# A nanobody against an HMA domain-containing protein from Sulfurovum

The surface this nanobody covers combines a helix with the edge of a neighboring strand. The helix offers hydrophobic and polar side chains, while the strand also exposes backbone groups for hydrogen bonding. The target is an HMA domain-containing protein from an unclassified Sulfurovum.

Target sequence: MIQKTVNKTAQGVDIHFTGSVDKTKIFTMVENCSHGKCDCMKEDTKRKIKEMHVEDLGDGEIKIVLTGDIEKQEINEAIQRSKVL

Starting nanobody: QVQLQESGGGLVQAGGSLRLSCKASGIIFSRYFVTWYRQAPGKERELVALIDSRGSGGTVDSVKGRFTISRDNVQNTVYLEMNNLKPEDTAVYYCNAFRIMSRPDYWGQGTQVTVSS

Computed backbone of the complex, before any changes:
Amino acid sequence: MIQKTVNKTAQGVDIHFTGSVDKTKIFTMVENCSHGKCDCMKEDTKRKIKEMHVEDLGDGEIKIVLTGDIEKQEINEAIQRSKVL
Amino acid sequence: QVQLQESGGGLVQAGGSLRLSCKASGIIFSRYFVTWYRQAPGKERELVALIDSRGSGGTVDSVKGRFTISRDNVQNTVYLEMNNLKPEDTAVYYCNAFRIMSRPDYWGQGTQVTVSS
Repeated sequence: MIQKTVNKTAQGVDIHFTGSVDKTKIFTMVENCSHGKCDCMKEDTKRKIKEMHVEDLGDGEIKIVLTGDIEKQEINEAIQRSKVL
Repeated sequence: QVQLQESGGGLVQAGGSLRLSCKASGIIFSRYFVTWYRQAPGKERELVALIDSRGSGGTVDSVKGRFTISRDNVQNTVYLEMNNLKPEDTAVYYCNAFRIMSRPDYWGQGTQVTVSS
């Protein structure tokens, strides 16, 4: 089972995926949300994201690093709404 | 005008190797995510690999250990190195480039990869 943990950082928010991570789903989510095709994020949240990076940590762990004036809660709510994850 | 051009496809025997290139004009790839997709006849287009602007990312599990994605920002090019090719890899391969929260994304016209048994 995949676990999803959102952490506030100095530059924004990190999303840490652990467990049985499906890279296809993670990469698809990254692309969809970057294009604004993702219904999971509110428009205000989308406008505040300045950078996104994908870090493959090995052993079934992936971290997505978001830079911007964003908060942990709005990203947690977006993840809960995601139809891909 | 932005243009992505794939190259490096062709006919190869099973077990062989190819390196695909996606070269951009009109944009500077260093701020772009690049994905490779493939589409076999009669099937939906599927994601194969992603590389972010810093060169991090990778391939989906179905091609793990066989395909490698990389980028060369000096050449404004992204590569998909394909090893140990199988007939199931036969498809048209497309590159796609996008920036975070920006439209439009850009697509290449595709390059055919055919793997004979």

All structures and outcomes here are computed predictions, and none is an experimental measurement. Numbering runs sequentially along each chain and follows no antibody scheme.

At the start, binder Y37, L47, L50 and V60 meet the helix at target T24, F27 and E31. CDR2 lies along target H53 and V54 in the strand, and CDR3 reaches target S34, H35 and M52. Each round makes replacements in the template, the best design so far, and is judged against it.

## Round 1: G58M, T59V, F98Y and R103Q

Do G58M, T59V, F98Y and R103Q together gain or lose affinity? They are predicted to lose it.

In the template, G58 and T59 of CDR2 graze target F27. In CDR3, F98 rests against target E31, S34 and H35, and R103 brushes that histidine. The variant has no reliable pose, so the loss cannot be traced to one replacement. None is kept.

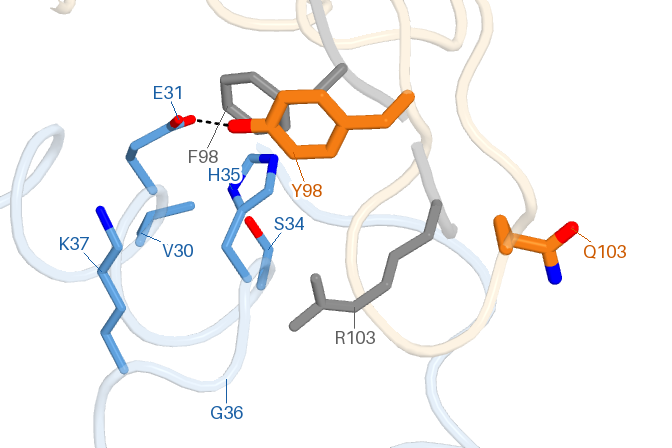
F98Y and R103Q near target E31, S34 and H35, with old side chains gray, new ones orange and target residues blue. Only one of the repeated predictions is pictured each time, with dashes for its possible hydrogen bonds; only those that persist from model to model count as bonds in the text.

## Round 2: S56G

After S56G, how well does the nanobody bind? Probably far better than before, according to the model.

S56 in CDR2 hydrogen-bonds to the backbone of target V54, whereas glycine only skims this strand. However, binder G57 now forms a backbone-to-backbone bond with target V54, and binder D52 replaces binder R54 as the hydrogen-bond partner of target H53. Glycine's flexibility plausibly lets the loop settle against the strand. This variant becomes the template.

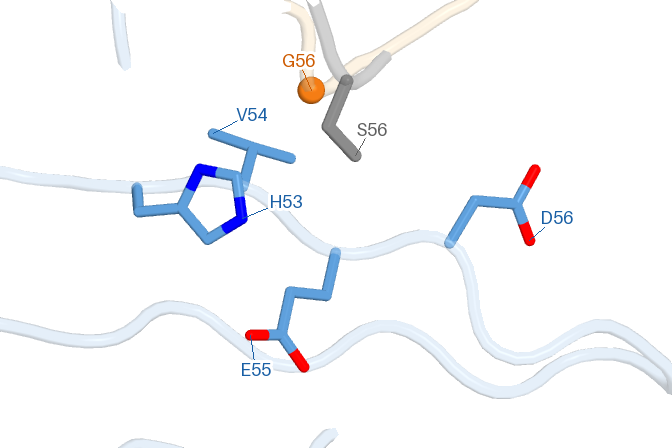
S56G beside target H53 and V54.

## Round 3: T35A

Does T35A improve binding, or is it a liability? It is a predicted liability.

T35, at the end of CDR1, lightly touches target E31, and alanine makes no lasting contact. So faint a contact hardly explains the loss, although threonine may also support the nanobody's own strand. T35 stays.

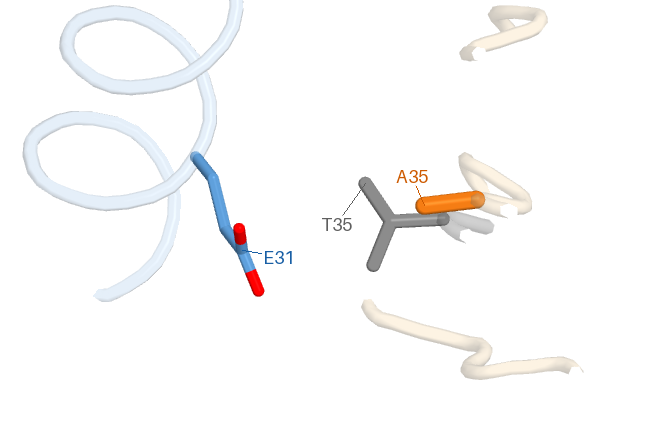
T35A near target E31.

## Round 4: G58V

What does G58V do to affinity? It sharply reduces the predicted affinity.

Binder G58 just reaches target F27, and with valine the model finds no dependable pose. There may be no room for a side chain, which would also fit the methionine tried in round 1. Glycine is retained.

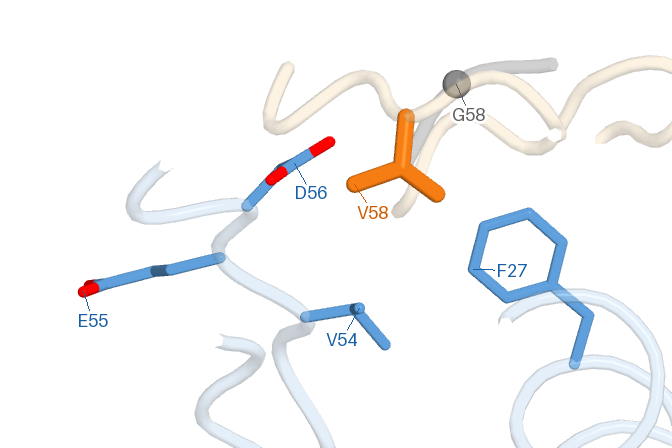
G58V with target F27 and V54.

## Round 5: G56Y

Is the nanobody a worse binder after G56Y? Yes, it is expected to bind far worse.

Binder G56 lies lightly against target H53 and V54, and tyrosine leaves the pose uncertain. Since glycine also outperforms serine, the loop seems to need flexibility or minimal bulk here. The template is unchanged.

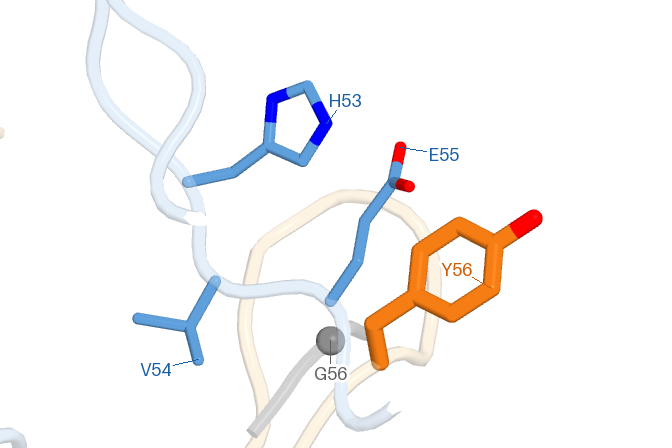
G56Y next to target H53 and V54.

## Round 6: I100L

What is the predicted effect of I100L on binding? Neutral.

I100 in CDR3 lies against target I49, K50 and E51. Leucine gives up target K50 and reaches target S34 and M52, while binder S102 loses its backbone bond to target S34. These equally sized hydrophobic side chains appear to trade contacts evenly. Isoleucine remains.

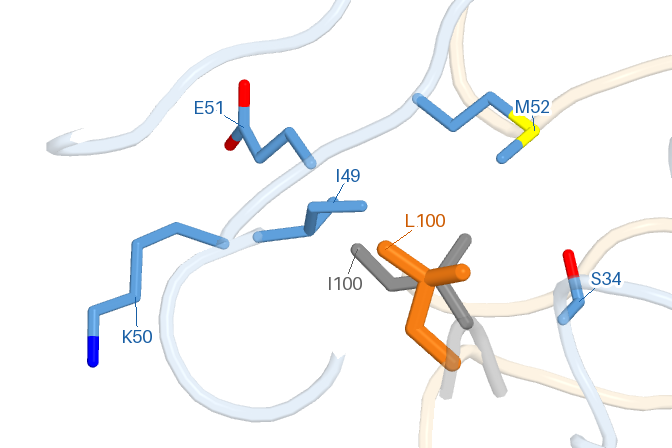
I100L among target S34, I49, E51 and M52.

## Round 7: D52S

Does the D52S variant gain or lose affinity? It loses a great deal in the prediction.

D52 in CDR2 presses against target H53 and hydrogen-bonds to both that residue and the backbone of target V54. Serine yields no trustworthy pose. Its short, neutral side chain probably cannot bridge the partners that the carboxylate does, and D52 stays.

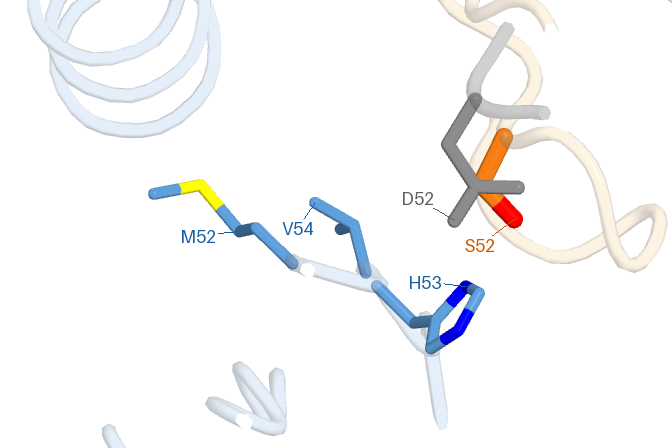
D52S facing target H53 and V54.

## Round 8: F98Y

How well does the nanobody bind with F98Y alone? Probably about as well as before, by the model's estimate.

Both rings rest on target E31, S34 and H35, a polar patch that can apparently accommodate a hydroxyl. Binder D105 is no longer close to the like-charged target E31, without evident benefit. This suggests that the loss in round 1 involves the other replacements. The template keeps F98.

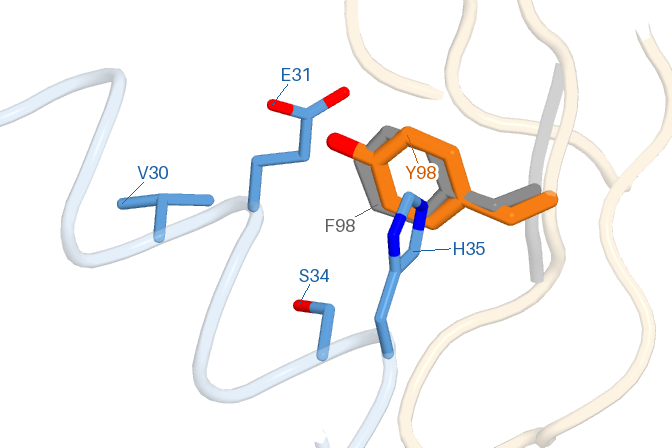
F98Y against target E31, S34 and H35.

## Round 9: L50Y

Is L50Y a help to binding or a liability? It is predicted to be a severe liability.

L50 in CDR2 sits on target F27 and V30, a hydrophobic patch of the helix. With tyrosine, the nanobody cannot be placed reliably. A large ring with a polar tip likely fits this space poorly, and leucine is kept.

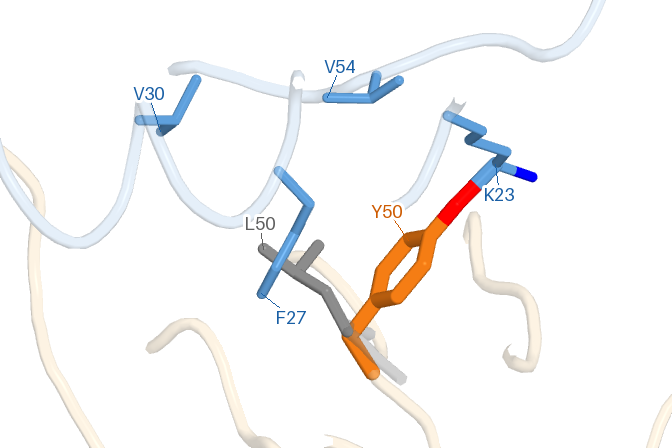
L50Y near target F27 and V30.

## Round 10: G57A

What does G57A do to affinity for the target? It greatly lowers the computed affinity.

Binder G57 pairs its backbone with that of target V54, and the alanine variant has no convincing pose. Even a methyl group may crowd the strand or disfavor the backbone angles this bond needs. G57 stays.

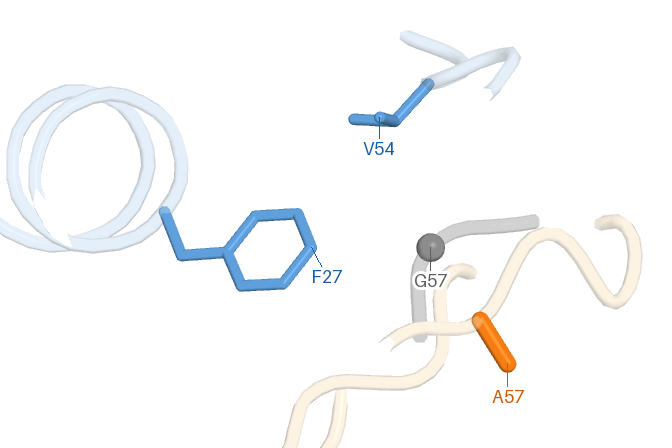
G57A with target F27 and V54.

## Round 11: D52F, R54S, I100K and D105N

Does the nanobody bind worse after D52F, R54S, I100K and D105N? Yes, far worse in the prediction.

In the template, D52 bonds to the target strand, R54 grazes it and I100 lies against it, while D105 touches target H35. The variant's pose is unresolved. Losing the D52 carboxylate may be enough, given round 7, but the effects cannot be separated. All are discarded.

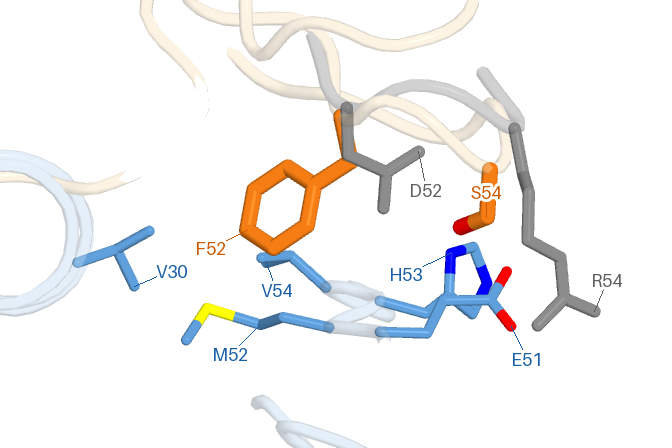
D52F and R54S near target E51, H53 and V54, with the variant laid onto the template's pose.

## Round 12: F98Y, I100L, M101F and P104L

How do F98Y, I100L, M101F and P104L affect predicted binding? Positively.

All lie in CDR3. Y98 keeps the contacts of phenylalanine, L100 shifts toward target S34 and M52, and position 104 stays off the target. Like methionine, F101 touches target C33, K46 and I49 and shares a backbone bond with target S34, but it also reaches target M41. Elsewhere, binder R54 settles against target E51 and binder D61 against target K23.

F98Y and I100L are each neutral alone, so a better fit of the F101 ring is a plausible cause, though no variant isolates it. The whole set enters the template.

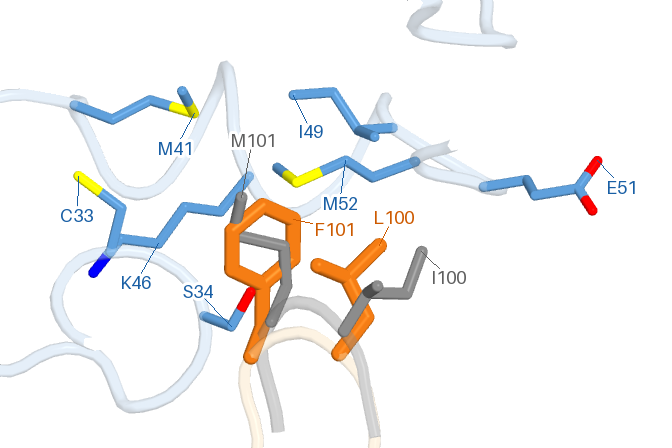
M101F and I100L with target C33, S34, M41, I49 and M52.

## Round 13: S102D

Does S102D gain or lose affinity? Neither; predicted affinity is conserved.

S102 in CDR3 has a backbone bond to target S34, whereas aspartate only brushes target S34 and H35. That bond seems dispensable. Serine stays.

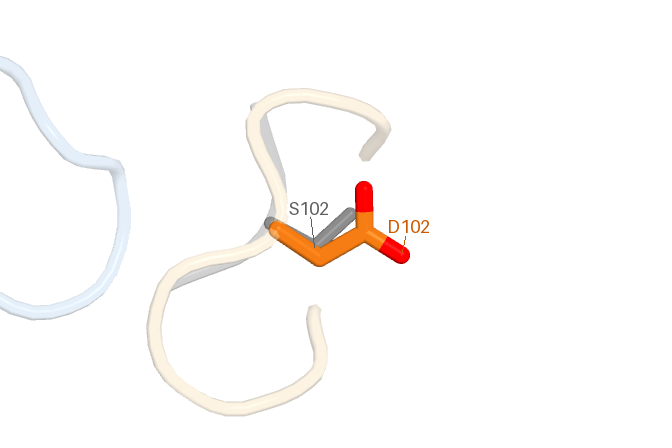
S102D, with no target residue close enough to be drawn.

## Round 14: L50I

After L50I, how well is the nanobody expected to bind? Better than before.

Isoleucine keeps the contact with target F27 and exchanges target V30 for E31. Binder F33 moves from target V30 to S34, and binder D61 gains hydrogen bonds with target T24, while binder T59 and S102 lose backbone bonds. Given the result with tyrosine, the site seems to prefer a compact aliphatic side chain, and isoleucine's branching may seat the helix better. This variant is the new template.

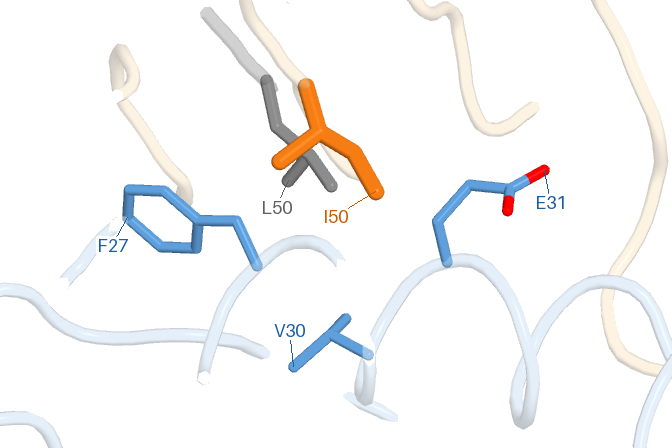
L50I against target F27, V30 and E31.

## Round 15: S102D with I50 in place

Is S102D now a benefit or a liability? Neither; it is predicted to be neutral.

Serine and aspartate both just skim target S34 and H35. The position appears peripheral enough to tolerate a charge, and S102 remains.

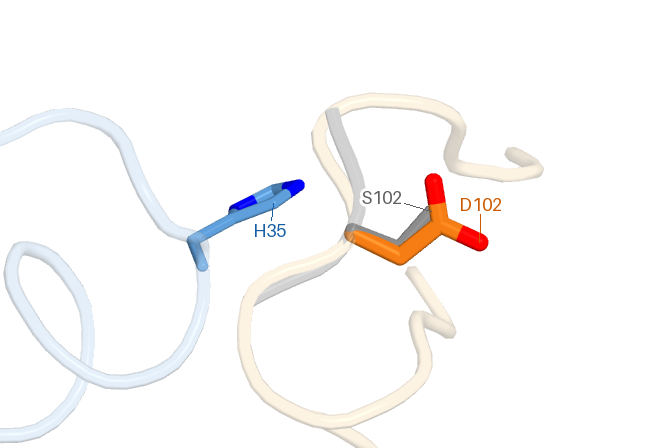
S102D near target H35.

## Round 16: F29L

What does F29L do to affinity? It leaves the modelled affinity about where it is.

Neither side chain at this CDR1 position stays in contact with the target, which fits the lack of effect. F29 is kept.

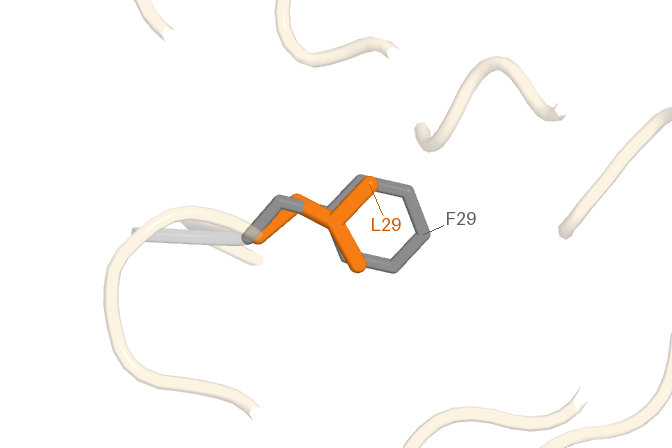
F29L, with no target residue near enough to appear.

## Round 17: L100D

Is the nanobody a poorer binder after L100D? Yes, it is predicted to bind far worse.

Binder L100 nestles against target S34, E51 and M52. Aspartate swaps this packing for a hydrogen bond to the backbone of target M52. New bonds from binder N96 and S102 do not compensate, and binder F33, I50 and D61 each lose a contact. Partly burying a negative charge near target E51 is probably costly where isoleucine and leucine both fit. L100 stays.

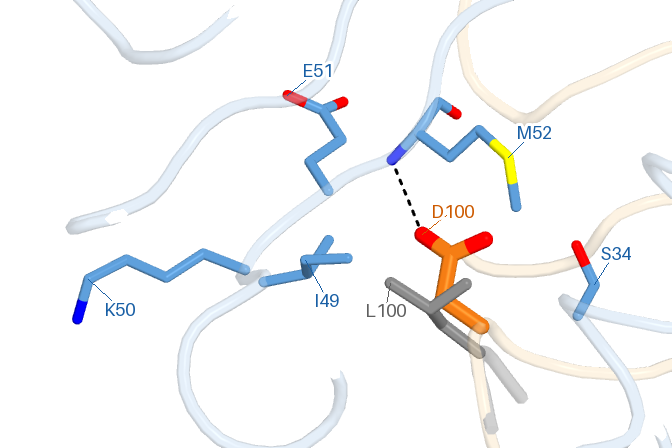
L100D among target S34, E51 and M52.

## The resulting design

The best design comes from round 14 and carries L50I, S56G, F98Y, I100L, M101F and P104L. It has a confidently modelled interface and is predicted to bind far better than the starting nanobody.

Final sequence: QVQLQESGGGLVQAGGSLRLSCKASGIIFSRYFVTWYRQAPGKERELVAIIDSRGGGGTVDSVKGRFTISRDNVQNTVYLEMNNLKPEDTAVYYCNAYRLFSRLDYWGQGTQVTVSS

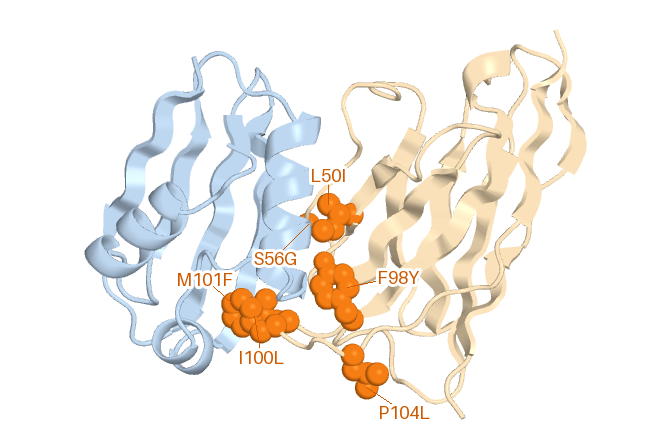
The final complex, with the target pale blue, the binder pale orange and side chains that differ from the start as orange spheres.

## What this target wants from a binder

Along the strand at target H53 and V54, the predictions favor aspartate at binder position 52 and glycines at 56 to 58, with the G57 backbone bonded to the target. Binder R54 adds a salt bridge to target E51.

On the helix, they favor a compact aliphatic residue at binder position 50, preferably isoleucine, against target F27. Binder Y37, L47, V60 and D61 supply framework contacts, and threonine is preferred to alanine at binder position 35.

In CDR3, the predictions favor phenylalanine or tyrosine at 98 against target S34 and H35, and leucine or isoleucine at 100. The best design also has phenylalanine at 101, reaching target C33, M41 and I49, though its separate contribution is untested. Binder positions 29 and 102 tolerate the replacements tried.

The predictions argue against adding side chains to the CDR2 glycines, removing the D52 carboxylate, and placing tyrosine at binder position 50 or aspartate at 100.